The target is a DUF6265 domain-containing protein from Chitinophagaceae.

Target sequence: MAKTFLILAAFFFSCTANAQLAKADIKDLAFISGRWVLSHEWGEMEENWSAPQGNNMMCSYRCVKDGKAVFYEFMLIEQSDSVPVLKLRHFNPGSIGWEEKDKPLEYPLVSLKKSEAFFGNASLKMGFIRRSPTALSVTLEEQEKDGKWVKMSFDYQLGK

Starting minibinder sequence: MSKEERKEEEERYLKMGLRIMDYLKEEGSSAKDNPFLIWFAKLAFRRSGNEDLYEEYIKELEE

Predicted structure:
Amino acid sequence: MAKTFLILAAFFFSCTANAQLAKADIKDLAFISGRWVLSHEWGEMEENWSAPQGNNMMCSYRCVKDGKAVFYEFMLIEQSDSVPVLKLRHFNPGSIGWEEKDKPLEYPLVSLKKSEAFFGNASLKMGFIRRSPTALSVTLEEQEKDGKWVKMSFDYQLGK
Amino acid sequence: MSKEERKEEEERYLKMGLRIMDYLKEEGSSAKDNPFLIWFAKLAFRRSGNEDLYEEYIKELEE
Repeated sequence: MAKTFLILAAFFFSCTANAQLAKADIKDLAFISGRWVLSHEWGEMEENWSAPQGNNMMCSYRCVKDGKAVFYEFMLIEQSDSVPVLKLRHFNPGSIGWEEKDKPLEYPLVSLKKSEAFFGNASLKMGFIRRSPTALSVTLEEQEKDGKWVKMSFDYQLGK
Repeated sequence: MSKEERKEEEERYLKMGLRIMDYLKEEGSSAKDNPFLIWFAKLAFRRSGNEDLYEEYIKELEE
């Protein structure tokens, strides 16, 4: 009895401490779809997500400051077995990539609710939260050395 | 995540940080005028375990 409880408690902490992957259909991520725009102090940002199709979603991202491109992103959410995986590349102006040829950044799905999804691992999470029919928050959370989480949020509005 | 997978992830972030900083140097840009790219670079160097290298690049960029 007590021995079994200790084993289960330890296993539970292990599961929650390690990124546990979430199973989902790409269609369950449709709430992310749309052309999202944000006027931010760091630039004018646009994030354009396709509707789900063919077990994928794709996104183009652009940040413009003072009339000049700052950088671009291309993202895919693709089905890997039963787990959607977000794959990300960044580009300087001129389409000059940051990531190596075959090595995009990869963030598997770790949680999904009706209007929110988080992709990532034990120390870095990218979140998508549909706050209303016209609002999408995109978040990046990072765990620092001391175990504390820091968060950046980009609060988009639906464009045209 | 295996030890090899962790090393590969760290290498990806290191290259990301270096790519950002090399670009800013080539453009003759300041850190103050590029807060978004500097934020990304700092994240990348931290994720790679190379925060000291980030501090070196920031000093060079401001000179």

Every structure here is predicted, and every statement about binding comes from scoring those modelled interfaces, not from measurement.

The first step makes the replacement E51Y in the starting binder, which serves as the reference until a variant outscores it, and predicted binding is unchanged. The loop glutamate only grazes target K145, and the tyrosine finds no lasting partner.

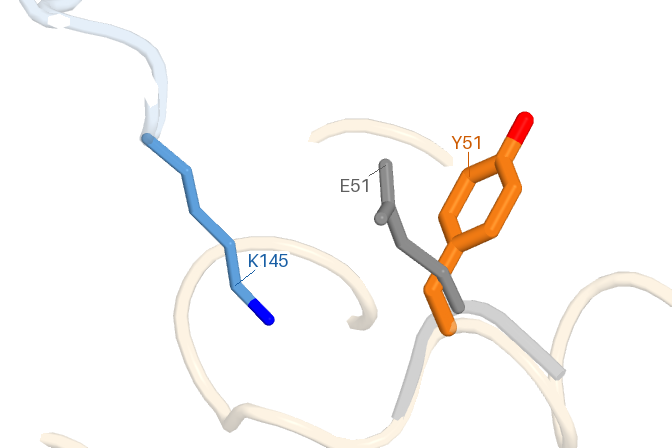
E51Y beside target K145, with the old side chain in gray, the new one in orange and the target residue in blue. Only one of the repeated predictions is pictured each time, with dashes for its possible hydrogen bonds; the description keeps to bonds found in a majority of the models.

With R19Y+F36L, predicted affinity falls. In the binder's first helix, Y19 still rests on target W98 but lacks the arginine's hydrogen bond to the backbone of target G97. In the second helix, L36 keeps target W42, M45, C63 and F71 and trades F154 for V70. Either replacement could be responsible.

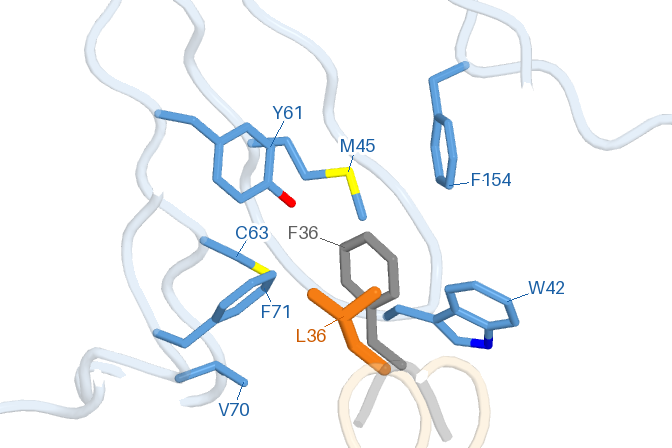
F36L among target W42, M45, C63, V70, F71 and F154.

I20P scores below the reference. Proline touches target W98 as isoleucine does, but it has no backbone amide hydrogen and probably strains the first helix. Distant contacts also change, with binder W39 leaving target W42.

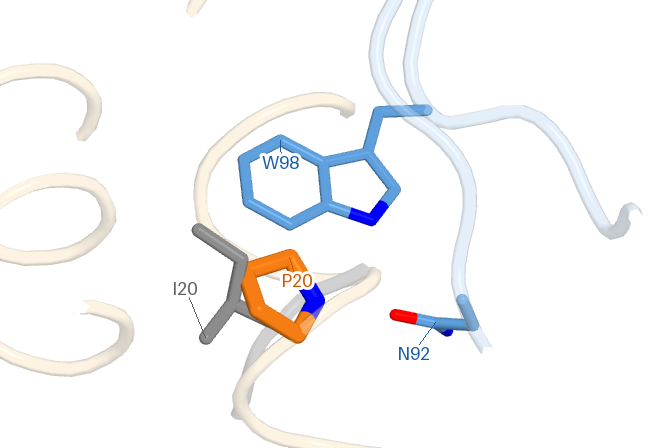
I20P with target N92 and W98.

Predicted binding is reduced by R12M+F40A. In the reference, binder R12 lies against target K103, and F40, in the second helix, against target F71 and W98. The variant cannot be placed reliably on the target. A cavity left by the missing ring is a plausible cause, although R12M may contribute.

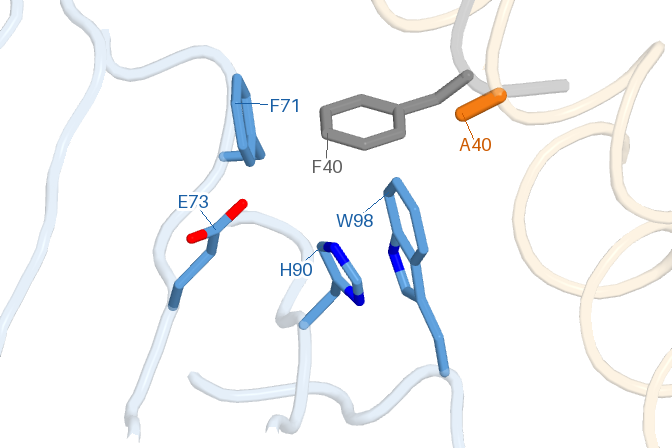
F40A with target F71, E73, H90 and W98.

The next step, Y13E+Y23F, lowers predicted affinity. Both sites belong to the first helix. F23 preserves the packing against target N92 and P93, whereas E13 gives up the contact with target L105 and the hydrogen bond to target Y107. This points to position 13, where a carboxylate would be a poor partner for leucine.

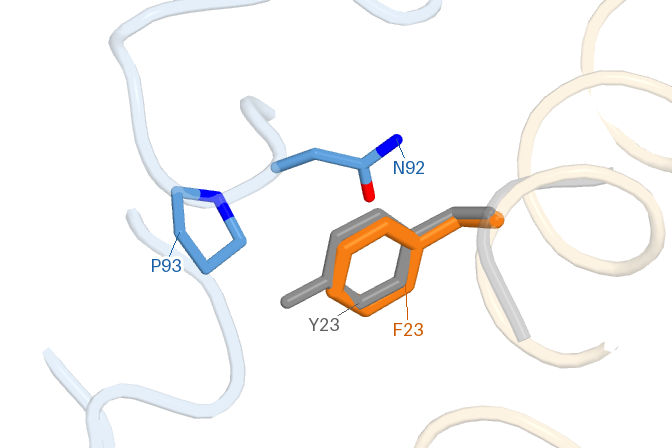
Y23F next to target N92 and P93.

R19I+R47V scores below the reference. The short, branched side chains cannot supply the hydrogen bonds that binder R19 makes to target G97 and second-helix R47 makes to target S123. The model yields no dependable binding arrangement, so the new contacts are unknown.

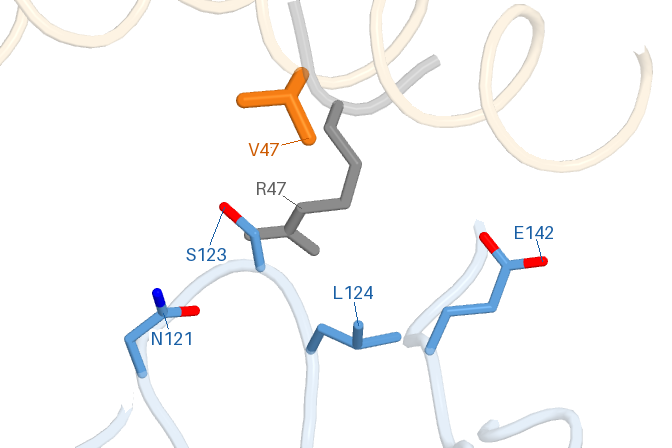
R47V with target N121, S123, L124 and E142.

F40H+L43H leaves predicted binding unchanged. H40 lies against target F71 and W98 just as phenylalanine does, suggesting that a more polar ring can fill this space. A turn along the helix, H43 keeps the leucine's contact with target E142, adds a hydrogen bond to it and reaches target L124, with no net benefit.

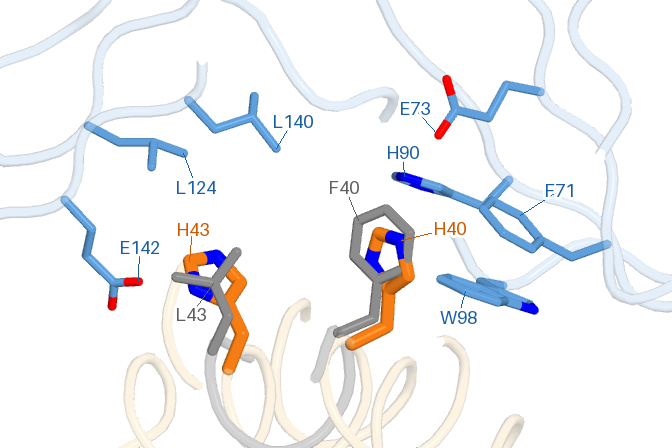
F40H+L43H with target F71, W98, L124 and E142.

For R12H+Y13F, predicted affinity holds level. H12 retains target K103, reaches E99 and E100, and hydrogen-bonds to the backbone of that target loop. F13 stays on target L105 but lacks the hydroxyl that bonds to Y107. The binder shifts and its K15 loses a salt bridge to target E100, so gains and losses may cancel.

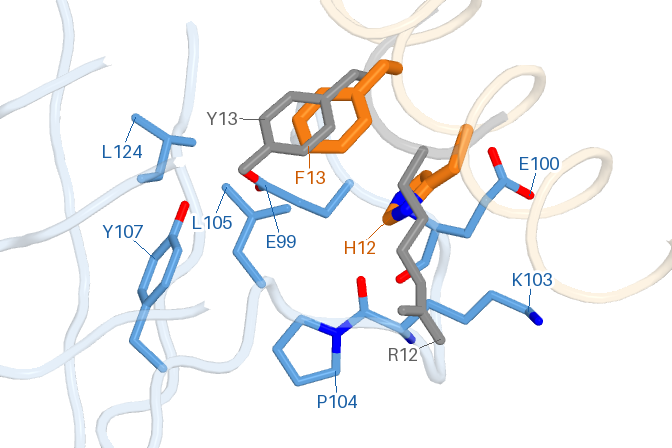
R12H+Y13F near target E99, E100, K103, L105 and Y107.

D33Y reduces predicted binding. Neither side chain at this binder loop position holds a contact with the target, so there is no direct explanation. Binder F36 parts from target C63 and binder W39 from target W42, which may mean that the loop helps position the second helix.

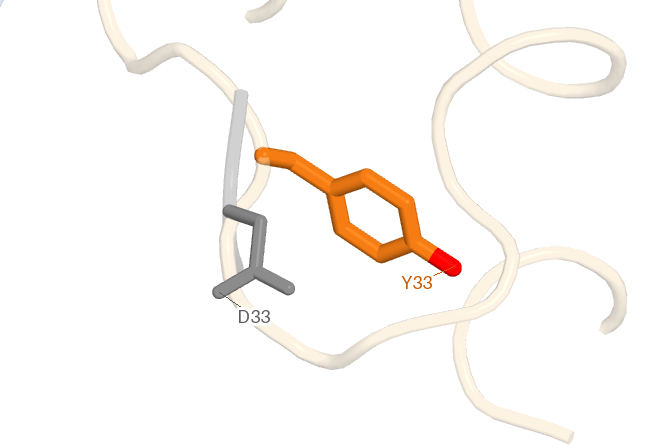
D33Y, with no target residue near enough to be drawn.

K15R+R19A scores about level with the reference. R15, in the first helix, touches target E100 without the lysine's salt bridge. A19 still meets target W98 but loses the hydrogen bond to G97. That bond appears dispensable here, so its loss alone is unlikely to explain the earlier declines involving position 19.

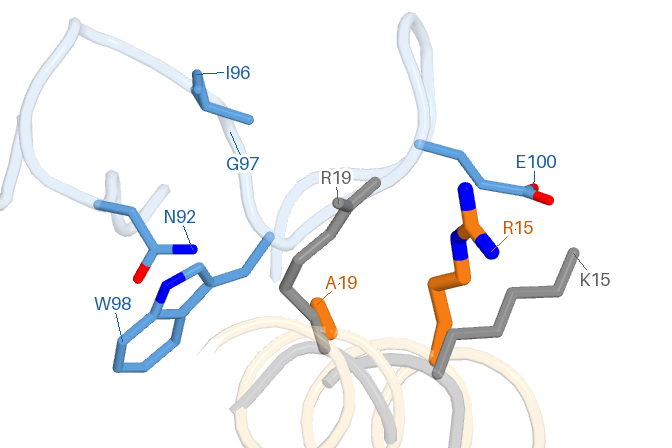
K15R+R19A with target G97, W98 and E100.

Predicted binding is unchanged after L43M+R47Q. Binder position 43 switches from target E142 to L124, while Q47 hydrogen-bonds to target S123 and E142 and keeps the arginine's packing against L124. A neutral polar side chain seems adequate at 47.

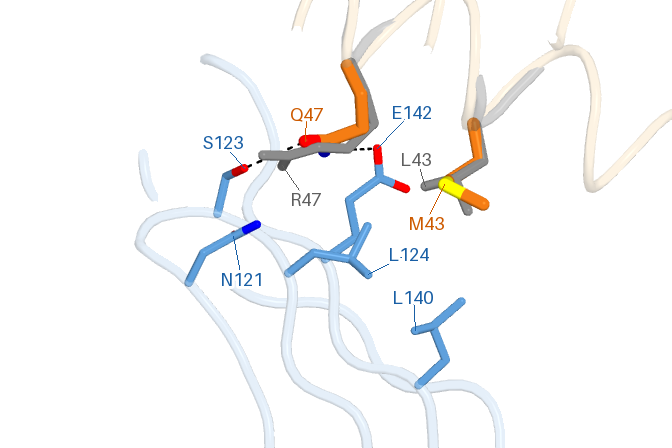
L43M+R47Q with target S123, L124 and E142.

With F36P, predicted affinity rises, and this variant becomes the reference. The phenylalanine spans target W42, M45, C63, F71 and F154, of which proline keeps only W42 and F71. Binder F40 now reaches target W42, and binder R19 exchanges its bond to target G97 for one to the W98 backbone and a salt bridge with E100. Proline suits the first turn of a helix, where it sits here, and its compact ring may let the binder settle differently.

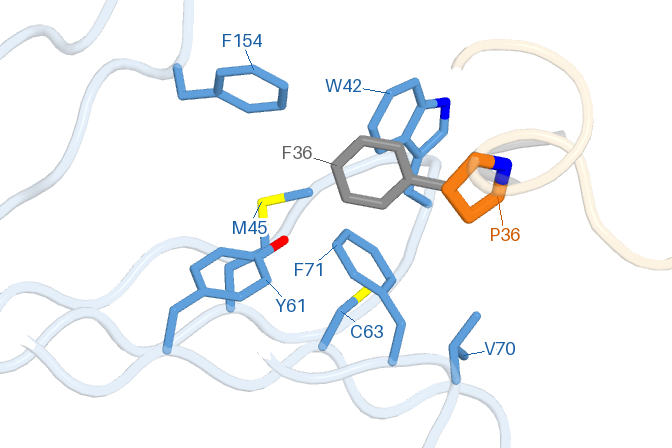
F36P among target W42, M45, C63, F71 and F154.

Adding K15R+S29I improves predicted binding, and both replacements are carried forward. R15 maintains the lysine's salt bridge with target E100, while binder loop position 29 has no stable target contact before or after. The contacts do not explain the gain, which comes even as binder Y13 loses its hydrogen bond to target Y107.

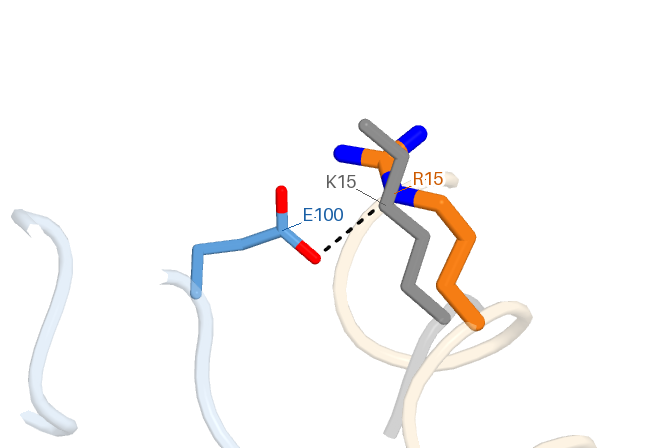
K15R beside target E100.

W39Y+R47E leaves predicted affinity where it is, and the reference stands. In the second helix, Y39 covers target W42, L140 and M152 as tryptophan does, and adds a hydrogen bond to E142. E47 still bonds to target S123 but forfeits the salt bridge that R47 now makes with target E142.

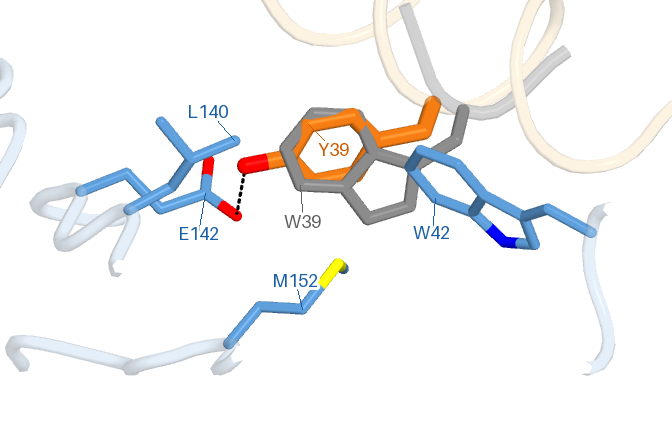
W39Y with target W42, L140, E142 and M152.

W39Y+E51P scores above the reference and takes its place. Y39 again preserves the packing against target W42, L140 and M152, and neither glutamate nor proline at 51 engages the target. Proline may stiffen the binder loop, or tyrosine may bring a benefit that R47E masks in the previous step. Neither replacement is tested alone.

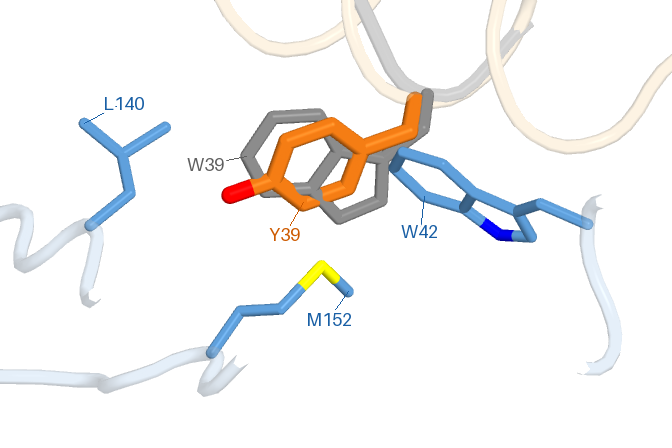
W39Y with target W42, L140 and M152.

On I20R+R47K, predicted affinity falls sharply. R20 still touches target W98 and forms a salt bridge with E99, but binder M16 and R19 lose their packing on target W98, and binder L37 leaves target F71. K47 keeps target S123 and L124 without the salt bridge to E142. A long, charged side chain probably disrupts the nonpolar cluster around W98, though R47K may share the cost.

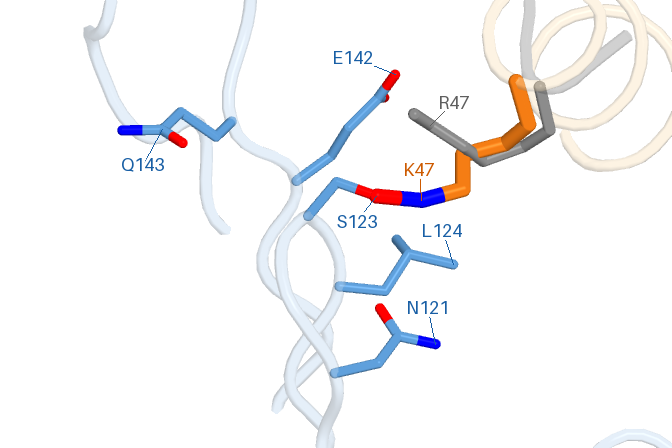
R47K with target S123, L124 and E142.

Predicted binding is reduced with L37F. The second-helix leucine touches target F71 and W98, whereas phenylalanine touches V70 and W98. The larger, flat ring apparently fits less well between the target's aromatic side chains.

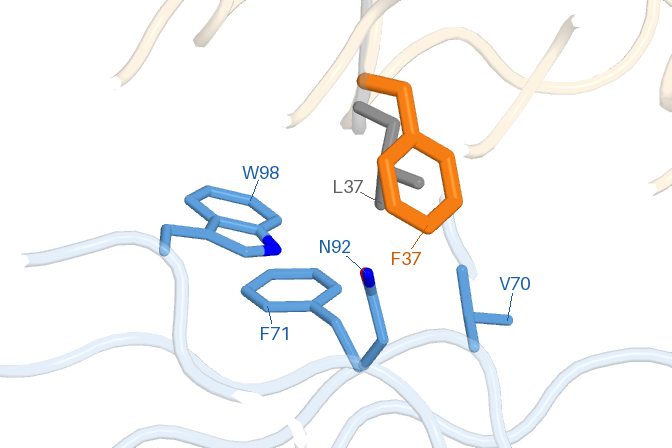
L37F with target V70, F71, N92 and W98.

N34E+L43Y scores below the reference. Binder loop residue 34 only brushes target V70 in either form. Y43 leaves target E142 to lie against S123 and L124, with a hydrogen bond to S123, and binder Y39 loses target L140. The bulky ring may disturb its neighbour, but the new loop charge could also matter.

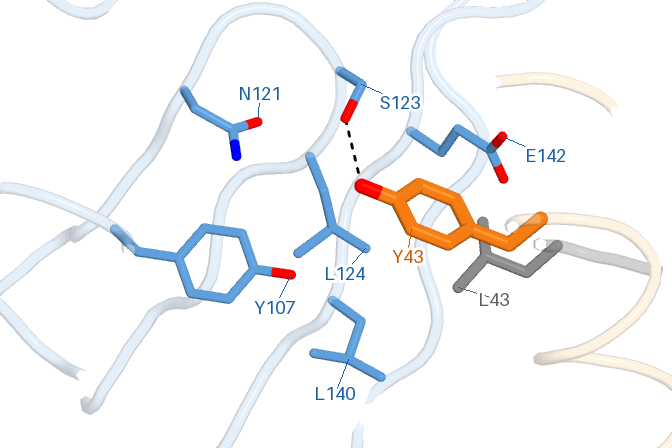
L43Y with target S123, L124, L140 and E142.

The best design overall carries K15R+S29I+F36P+W39Y+E51P. Its predicted binding is greatly improved over the start, and its interface is modelled with confidence.

Final sequence: MSKEERKEEEERYLRMGLRIMDYLKEEGISAKDNPPLIYFAKLAFRRSGNPDLYEEYIKELEE

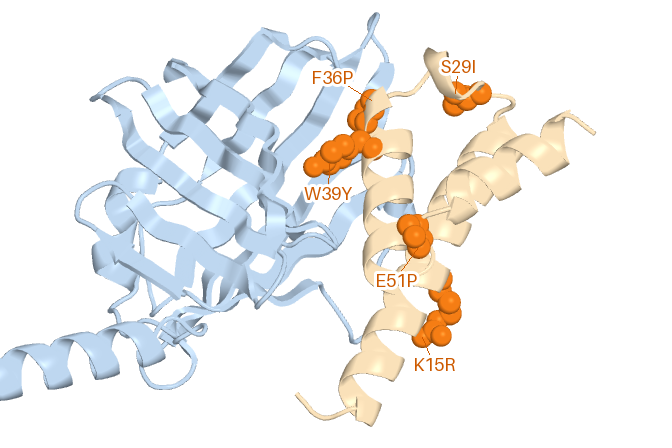
The final complex, with the target in pale blue, the binder in pale orange and the side chains of K15R+S29I+F36P+W39Y+E51P as orange spheres.

The predictions favor a binder that closely covers target W98, F71 and W42. Binder M16, R19, I20, L37 and F40 surround W98, with aliphatic side chains preferred at 20 and 37 and a ring apparently needed at 40. Proline at binder position 36 is favored over phenylalanine despite touching less of the target, and tyrosine or tryptophan at 39 covers target W42, L140 and M152. Aromatic rings at binder positions 13 and 23 meet target L105 and N92.

Around this core, the favored design pairs binder R15 and R19 with target E100, and binder R46 and R47 with target E142. Individual salt bridges seem negotiable, and the tolerated variants at 47 keep a long polar side chain that bonds to target S123. The predictions argue against proline at binder position 20, phenylalanine at 37 and tyrosine at 33. On the less certain evidence of paired replacements, they also discourage arginine at 20, glutamate at 13, alanine at 40, tyrosine at 43 and valine at 47.